Q: The target is a transcriptional regulator of the XRE family from Erwinia.
Target sequence: MKTLLQVYFGKRVALLRKDKHLTQEALAEACDLNRTYLSGLETGKRNPSLSTISKLAKALGIQMKEIFI
Starting binder, an antibody Fv with heavy chain (HC) and light chain (LC) each numbered sequentially: VH: QVQLVQSGAEVKKPGSSVKVSCKASGGSLISAPVGWVRQAPGQGLEWVGSVVPLLGIANYARKFQGRVTITADKSSNIAYMELTSLRFEDTAVYYCARLVELLSSLSDSDEEEEEEVWGQGTTVTVSS VL: QSALTQPPSASGSPGQSVTISCTGTYNDIGGTNYVSWYQQHAGKVPKLMIFEVSKRPSGVPDRFSGSKSGNTASLTVSGLQAEDEADYYCSSYSRRLGEWVFGGGTKLTVL

In silico complex, binder last:
Amino acid sequence: MKTLLQVYFGKRVALLRKDKHLTQEALAEACDLNRTYLSGLETGKRNPSLSTISKLAKALGIQMKEIFI
Amino acid sequence: QVQLVQSGAEVKKPGSSVKVSCKASGGSLISAPVGWVRQAPGQGLEWVGSVVPLLGIANYARKFQGRVTITADKSSNIAYMELTSLRFEDTAVYYCARLVELLSSLSDSDEEEEEEVWGQGTTVTVSS
Amino acid sequence: QSALTQPPSASGSPGQSVTISCTGTYNDIGGTNYVSWYQQHAGKVPKLMIFEVSKRPSGVPDRFSGSKSGNTASLTVSGLQAEDEADYYCSSYSRRLGEWVFGGGTKLTVL
Repeated sequence: MKTLLQVYFGKRVALLRKDKHLTQEALAEACDLNRTYLSGLETGKRNPSLSTISKLAKALGIQMKEIFI
Repeated sequence: QVQLVQSGAEVKKPGSSVKVSCKASGGSLISAPVGWVRQAPGQGLEWVGSVVPLLGIANYARKFQGRVTITADKSSNIAYMELTSLRFEDTAVYYCARLVELLSSLSDSDEEEEEEVWGQGTTVTVSS
Repeated sequence: QSALTQPPSASGSPGQSVTISCTGTYNDIGGTNYVSWYQQHAGKVPKLMIFEVSKRPSGVPDRFSGSKSGNTASLTVSGLQAEDEADYYCSSYSRRLGEWVFGGGTKLTVL
């Protein structure tokens, strides 16, 4: 079951990834995640840990707060 | 479809506070960030800050840090901007805007619904 | 001063194209796709014309286009019409400042 928070977060990650011209596979590899997990995250099916969020921000070259602007 | 209606004009003395409301109808505030922008007479646009209503996370321009609080009440569908310690240079029209909608697009398509809506503006005059 | 630099004015004749620039740093423009453009007619509320550098909201004519090269974003208005006379503002989220910023604005005059 997706929450609105998970959908919001996933949508932001997908937009930021596309802005960097990264595939899901490339971003997942940069974060030591599998692509299926990242696909689920971007569609709001996953509730990621703080550690996972931190890895995503680093790989995207952003501050974590930019996910929430 | 979504409409933002702001509270009425305010005349305030220096050192006082103002709280401007921004009520959404025809849709929910949850689906997009709410931004606050001001424009002093004869001047350009200036960001004051924003809030992500779902999370209650606010972002403020450094110029207003410590004097502004931006909030949203999800149950009433109203966003607020409160500016304290008012100065003459705070005289401006204050706009709220519901920024690009993110949550309305749950389809498999990569296309996102773009819908930015602005309130009518609230004139705040700081006068002694 | 504004973090984003725009020319204070621009002009063109009906039917021509005009390009308005918006220059910042890598952390203001070059490294981000947060760039937006707003149109404001005198006495009216601002209207979003371009977001994410080059995307147009529904109802904005395709004669308005946006682009970015290096640290400069550009708004191009082609097929210039009298109703395009307005102030135009660029905006971005500046990673350098940690906040949303506007350019100083450009007054577009249709001759």

A: Structures and effects here are computed, not measured: each effect is read from the score a structure prediction model gives the interface.

Q: Step 1 puts aspartate in place of Ser31 in HC CDR1, valine in place of Leu55 in HC CDR2 and arginine in place of Tyr34 in LC CDR1. What do the old residues touch?

A: That is unknown, because the starting pose is too uncertain to read. The calculation rates the result level with the start, so none of the three is kept. In the model, HC Asp31 rests on the target's Leu4 and HC Val55 on its Phe68. LC Arg34 forms a salt bridge with Glu66 and hydrogen-bonds to the backbone of Ile69, though it sits close to Arg12, a like charge. These contacts don't explain the tie.

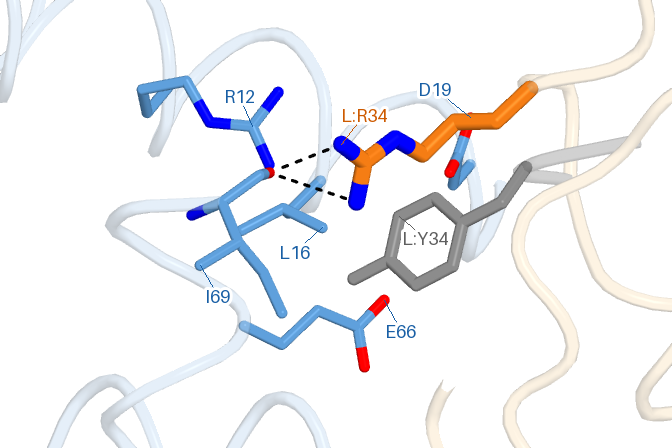
LC arginine (orange) in place of Tyr34 (gray), with the target's Arg12, Leu16, Asp19, Glu66 and Ile69 in blue. The close-ups each come from a single predicted structure, whose polar contacts are dashed; the description keeps to bonds found in a majority of the models.

Q: Step 2 also starts from the original design: histidine in place of Pro33 in HC CDR1, arginine in place of LC Tyr34 again, and tyrosine in place of Arg95 in LC CDR3. How does it fare?

A: It comes out far ahead in the prediction, and all three mutations carry forward. HC His33 hydrogen-bonds to the target's Tyr8 and also lies against Arg12, Phe68 and Ile69. LC Arg34 touches Leu15 and Asp19 and bonds to the backbone of Ile69, still near Arg12. LC Tyr95 hydrogen-bonds to Asp19 and covers Lys20 and Ile62. Histidine is both polar and aromatic, which probably suits its mixed surroundings, but the credit belongs to the group.

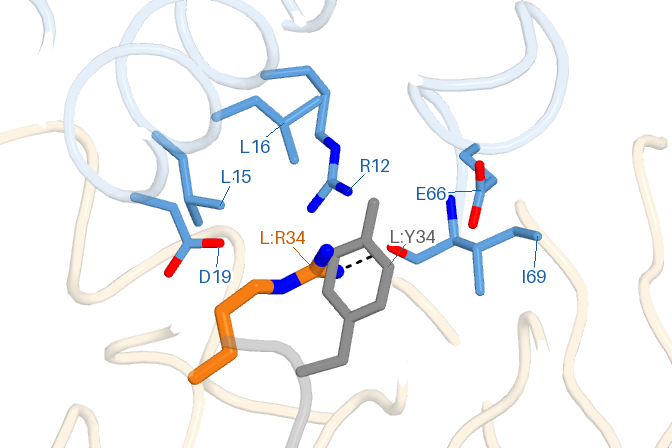
LC arginine in place of Tyr34, with the target's Arg12, Leu15, Leu16, Asp19, Glu66 and Ile69.

Q: In the current lead, HC Leu55 touches the target's Leu5, Tyr8 and Phe68, while Asp108 in HC CDR3 has no steady contact. Step 3 places valine in place of Leu55 and glutamate in place of Asp108. Better or worse?

A: Better, by a plain margin: the pair is predicted to stabilize the complex, and both mutations are kept. Yet HC Val55 holds only Phe68, and HC Glu108 still touches nothing steadily. The contacts don't account for the gain.

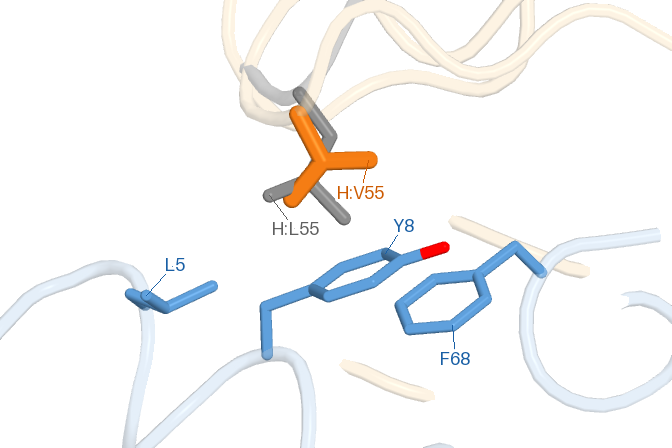
HC valine in place of Leu55, with the target's Leu5, Tyr8 and Phe68.

Q: Step 4 stays on the light chain, with serine in place of Asn33 in CDR1 and aspartate in place of Gly98 in CDR3. The backbone of Asn33 hydrogen-bonds to the target's Asp19; Gly98 only grazes Glu66 and Ile69. What happens?

A: The pair is strongly disfavored by the calculation, and the pose can no longer be trusted. The current lead stays. LC Asp98 would bring a negative charge near Glu66, a possible source of repulsion.

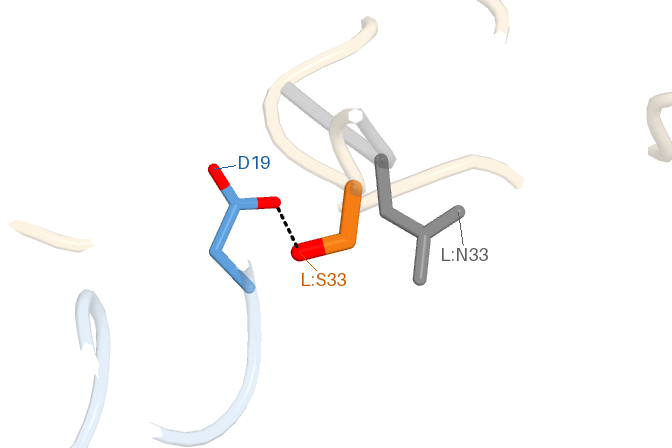
LC serine in place of Asn33, with the target's Asp19.

Q: Step 5 has serine in place of HC Glu108, which lacks steady contact, aspartate in place of LC Thr32, and arginine in place of LC Tyr93. Thr32 hydrogen-bonds to the target's Asp19; Tyr93 hydrogen-bonds to Glu66 and leans on Ile69. Does the interface hold?

A: No. The result is inferior by a wide margin, with no reliable pose, so nothing is carried over. One likely contributor is LC Asp32, whose negative charge would face Asp19.

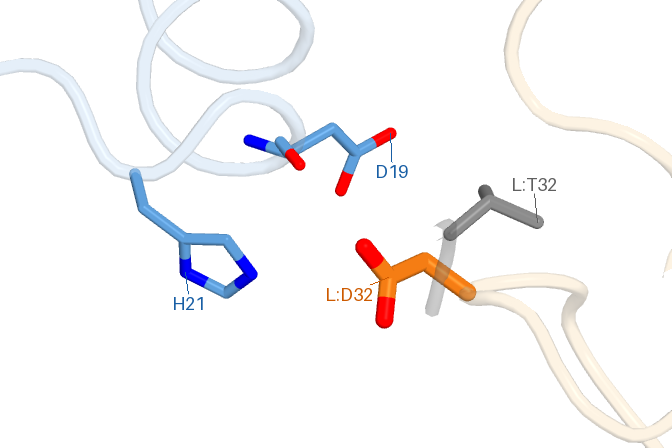
LC aspartate in place of Thr32, with the target's Asp19 and His21.

Q: Step 6 tests phenylalanine in place of HC His33, the residue bonded to the target's Tyr8 and resting on Arg12, Phe68 and Ile69. With it come alanine in place of Ser107 and aspartate in place of Ser109, both in HC CDR3 without steady contacts. And the outcome?

A: Far behind in the prediction; the current lead is unchanged. HC Phe33 keeps only Ile69, and HC Val52 loses Phe68. The CDR3 mutations still find no steady partner. Phenylalanine keeps a ring but cannot replace histidine's side-chain hydrogen bond, which may matter here.

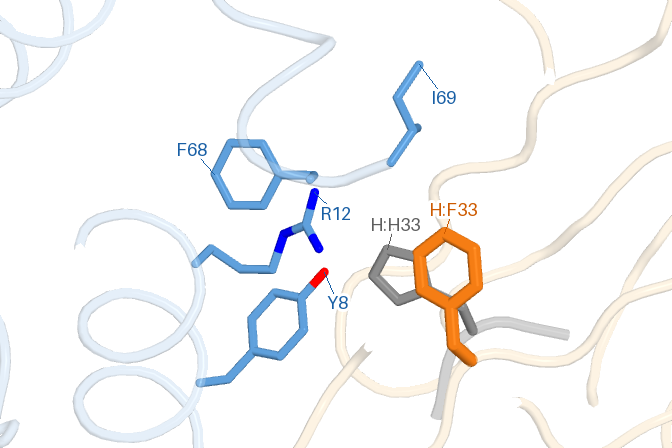
HC phenylalanine in place of His33, with the target's Tyr8, Arg12, Phe68 and Ile69.

Q: Step 7 combines tyrosine in place of HC Asn59, which touches the target's Ile69, glycine in place of HC Leu106, which touches Lys11, and asparagine in place of LC Tyr95, which bonds to Asp19 and covers Lys20 and Ile62. What is the verdict?

A: The trio is predicted to destabilize the complex badly, leaving no dependable pose, and is dropped. Glycine and asparagine offer less surface than the leucine and tyrosine they replace, a plausible part of the loss.

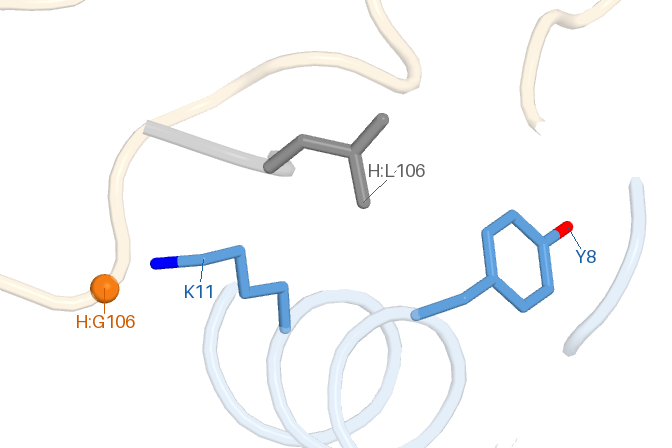
HC glycine in place of Leu106, laid onto the earlier design's pose, with the target's Tyr8 and Lys11.

Q: Step 8 puts aspartate in place of HC Ser105, which grazes the target's Lys11 and Leu15, aspartate in place of LC Asn33, and tryptophan in place of LC Tyr93. Does extra charge or bulk help?

A: Not in this combination, which is inferior by a large margin and not kept. HC Asp105 does gain a backbone hydrogen bond to Lys11. LC Trp93 keeps Ile69 but loses Glu66, and HC His33 loses Tyr8 and Phe68, while HC Val55 gains Tyr8 and HC Ile57 gains Ile69. LC Asp33 keeps its backbone bond to Asp19 but now sets like charges close together, a probable cost.

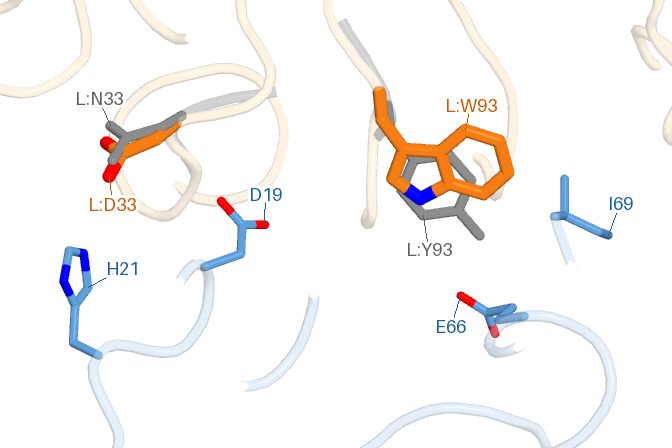
LC tryptophan in place of Tyr93 and aspartate in place of Asn33, with the target's Asp19, His21, Glu66 and Ile69.

Q: Step 9 returns two LC positions to their starting residues: tyrosine in place of Arg34 and arginine in place of Tyr95. It adds proline in place of HC Val55, which rests on the target's Phe68. Arg34 touches Asp19 and bonds to the backbone of Ile69. Is anything lost?

A: A great deal: the calculation sharply disfavors the trio, the pose becomes unreliable, and the current lead stands. Tyrosine at LC 34 lacks the positive charge that arginine offers Asp19, which may contribute.

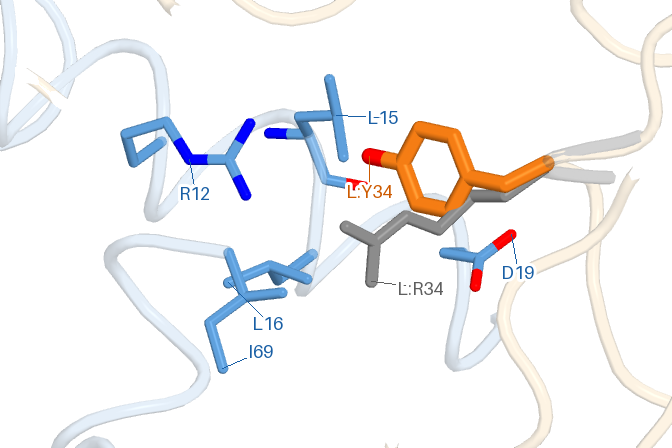
LC tyrosine in place of Arg34, laid onto the earlier design's pose, with the target's Arg12, Leu15, Leu16, Asp19 and Ile69.

Q: Step 10 repeats phenylalanine in place of HC His33 and alanine in place of HC Ser107, now with arginine in place of HC Ile57, which lies on the target's Phe68. How does this group do?

A: It falls far behind, again without a trustworthy pose, and none of it is retained. A charged arginine is probably a poor match for Phe68, though the shared change at HC 33 also lost in step 6.

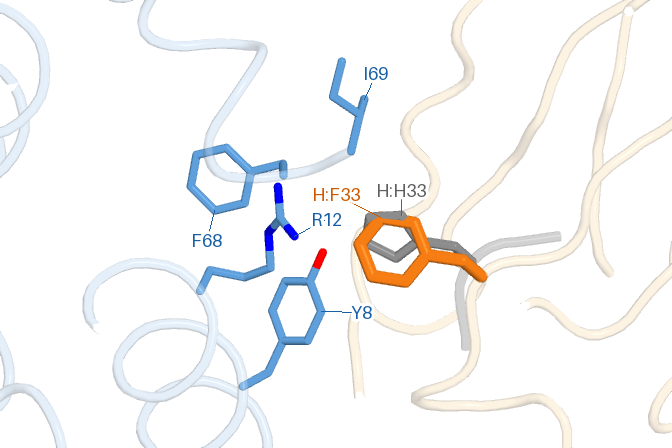
HC phenylalanine in place of His33, with the target's Tyr8, Arg12, Phe68 and Ile69.

Q: Step 11 tries tryptophan in place of HC His33 and tryptophan in place of HC Ser105, which has only slight contact with the target's Lys11 and Leu15. Do larger rings pay off?

A: They are predicted to destabilize the complex by a large margin, so the current lead remains. HC Trp33 holds Arg12 and Ile69 but gives up Tyr8 and Phe68. HC Trp105 covers Lys11, while HC Leu106 loses it and HC Val52 loses Phe68. Tryptophan may simply be too large for the space at HC 33.

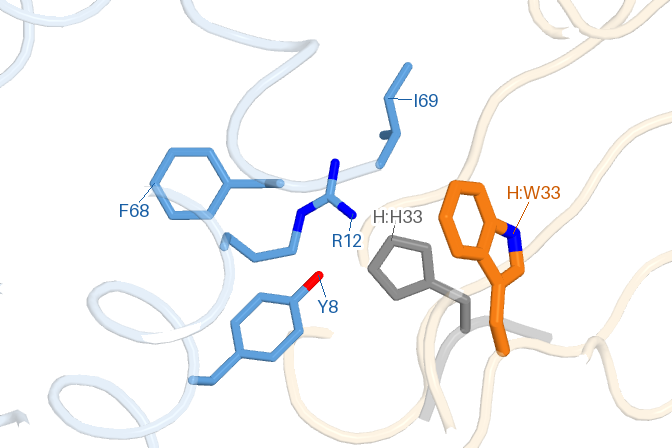
HC tryptophan in place of His33, with the target's Tyr8, Arg12, Phe68 and Ile69.

Q: Step 12 makes isoleucine in place of HC Leu54, which touches the target's Leu4, Leu5 and Tyr8, lysine in place of HC Ser105, and arginine in place of LC Tyr93. What follows?

A: A heavy loss by the score, and no mutation is kept. HC Ile54 retains all three neighbors, but HC Lys105 and LC Arg93 have no steady contact. The pose shifts: HC His33, Val52 and Ile57 leave Phe68, while HC Ile57 gains Ile69 and LC Tyr95 reaches Leu15. Lysine at HC 105 may be repelled by nearby Lys11.

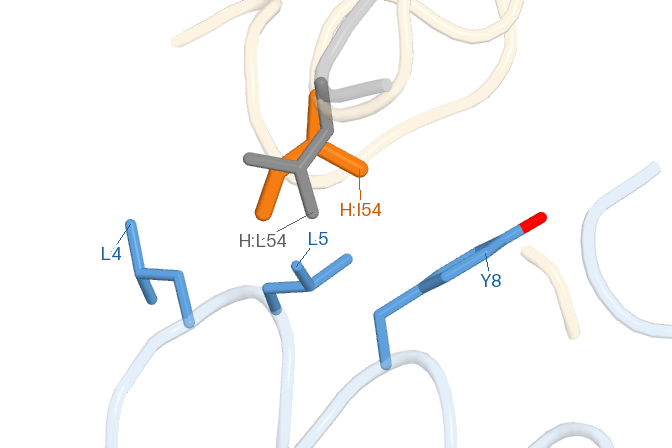
HC isoleucine in place of Leu54, with the target's Leu4, Leu5 and Tyr8.

Q: Step 13 sets isoleucine in place of HC Val52, which touches the target's Tyr8 and Phe68, and leucine in place of HC Ser107, which has no steady contact. Is the added bulk tolerated?

A: The calculation says no, by a wide margin, and the current lead holds. HC Ile52 keeps Tyr8 but trades Phe68 for Ile69, and HC Leu107 only brushes Leu4. LC Tyr95 gains Glu66, but HC His33 loses Tyr8 and Phe68. The larger isoleucine may crowd this spot.

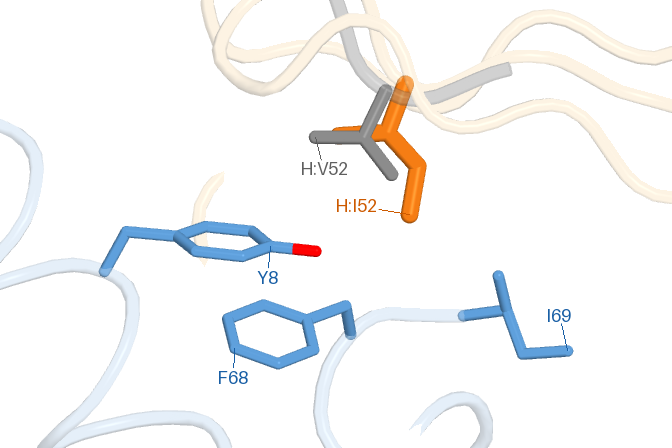
HC isoleucine in place of Val52, with the target's Tyr8, Phe68 and Ile69.

Q: Step 14 changes three HC CDR3 residues without steady contacts: lysine in place of Leu99, serine in place of Leu103 and tryptophan in place of Glu112. Does the target notice?

A: It does: the trio comes out plainly ahead, and all three mutations join the current lead. HC Trp112 now covers the target's Lys11 and Leu15, and HC Trp47, in the framework, gains Ile69. HC Ser103 grazes Lys11, HC Leu106 loses it, and HC Lys99 has no steady contact. A broad aromatic ring can suit both a leucine and a lysine, a likely but unisolated benefit.

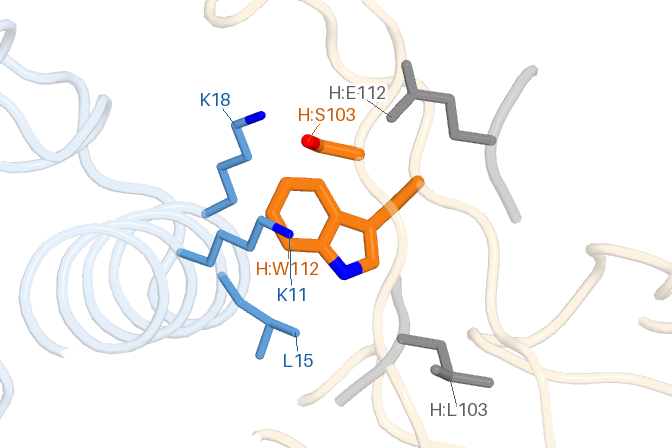
HC tryptophan in place of Glu112 and serine in place of Leu103, the old binder laid onto the new pose, with the target's Lys11, Leu15 and Lys18.

Q: Step 15 brings methionine in place of HC Val55 and leucine in place of HC Ile57, both resting on the target's Phe68, plus leucine in place of LC Trp100, which grazes Ile69. Does reshaping this nonpolar surface help?

A: The result is far inferior, and the mutations are discarded. HC Met55 actually adds Leu5 and Tyr8, HC Leu57 keeps Phe68, and the backbone of HC Glu101 gains a hydrogen bond to Lys11. Against that, HC Val52 loses Phe68 and LC Leu100 has no steady contact. The contacts don't clearly explain so large a drop.

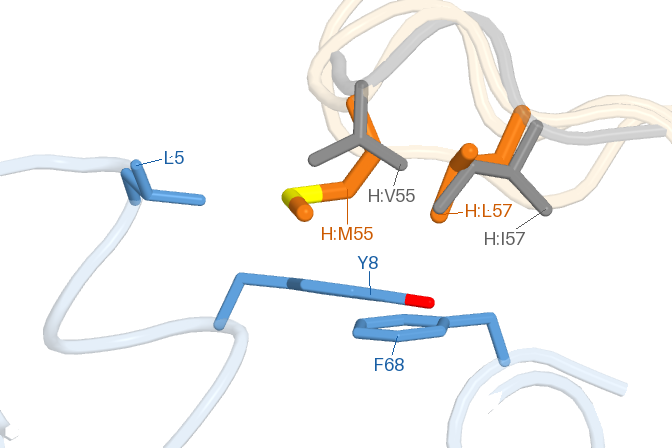
HC methionine in place of Val55 and leucine in place of Ile57, with the target's Leu5, Tyr8 and Phe68.

Q: Step 16 places glutamate in place of HC Ile30 and tyrosine in place of HC Ser31, where the old residues lightly touch the target's Leu4, and Ser31 also Tyr8. It adds phenylalanine in place of LC Tyr95. Where does that land?

A: Far behind in the prediction, so the current lead is kept. HC Glu30 and Tyr31 both rest on Leu4, but HC Trp47 loses Ile69. LC Phe95 keeps Lys20 and Ile62 and gains Glu66, but without tyrosine's hydroxyl it loses the hydrogen bond to Asp19, a plausible cost.

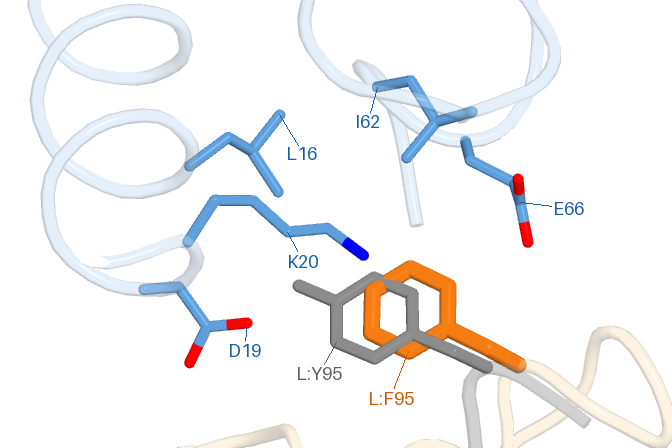
LC phenylalanine in place of Tyr95, with the target's Leu16, Asp19, Lys20, Ile62 and Glu66.

Q: Which design is best overall?

A: The one from step 14, predicted to be far better than the start.
Best design: VH: QVQLVQSGAEVKKPGSSVKVSCKASGGSLISAHVGWVRQAPGQGLEWVGSVVPLVGIANYARKFQGRVTITADKSSNIAYMELTSLRFEDTAVYYCARKVELSSSLSESDEWEEEEVWGQGTTVTVSS VL: QSALTQPPSASGSPGQSVTISCTGTYNDIGGTNRVSWYQQHAGKVPKLMIFEVSKRPSGVPDRFSGSKSGNTASLTVSGLQAEDEADYYCSSYSYRLGEWVFGGGTKLTVL

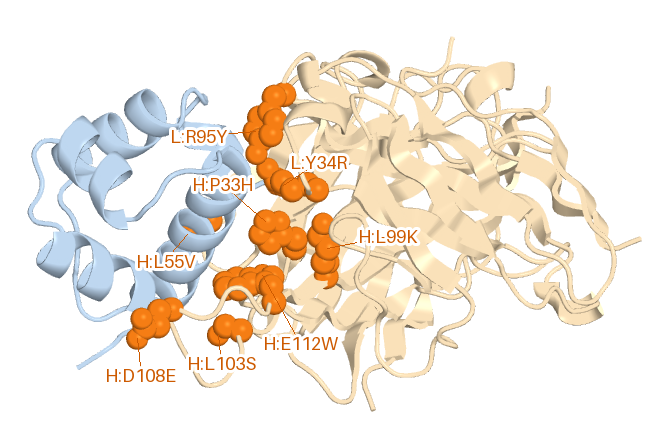
The whole complex, target pale blue and binder pale orange, with side chains that differ from the start as orange spheres.

Q: What does this target want from a binder?

A: The predictions favor a nonpolar HC CDR2 against the target's Leu4, Leu5, Tyr8 and Phe68: valine at 52 and 55, leucine at 54, isoleucine at 57. Fit seems to matter as much as contact, since close relatives at these positions sit in losing groups even where they keep or add neighbors.

At HC 33, histidine is favored, being aromatic and able to hydrogen-bond to Tyr8; phenylalanine and tryptophan appear only in losing groups. At HC 112, tryptophan over Lys11 and Leu15 looks useful. HC Glu101 and Asp110 form modelled salt bridges with Arg12 and Lys18, so acids there are sensible to keep, though neither is tested.

On the light chain, Thr32, Asn33 and Tyr95 all hydrogen-bond to Asp19, Asn33 through its backbone. Tyr93 bonds to Glu66, and Arg34 supplies positive charge near Asp19 despite its closeness to Arg12. Tyrosine is the favored choice at 93 and 95.

The predictions advise against adding acids beside Asp19 or Glu66, putting a charge against Phe68, or trimming the side chains that cover Lys11 and Lys20. Nearly every mutation is tried in company, so these are leanings about positions, not proven single effects.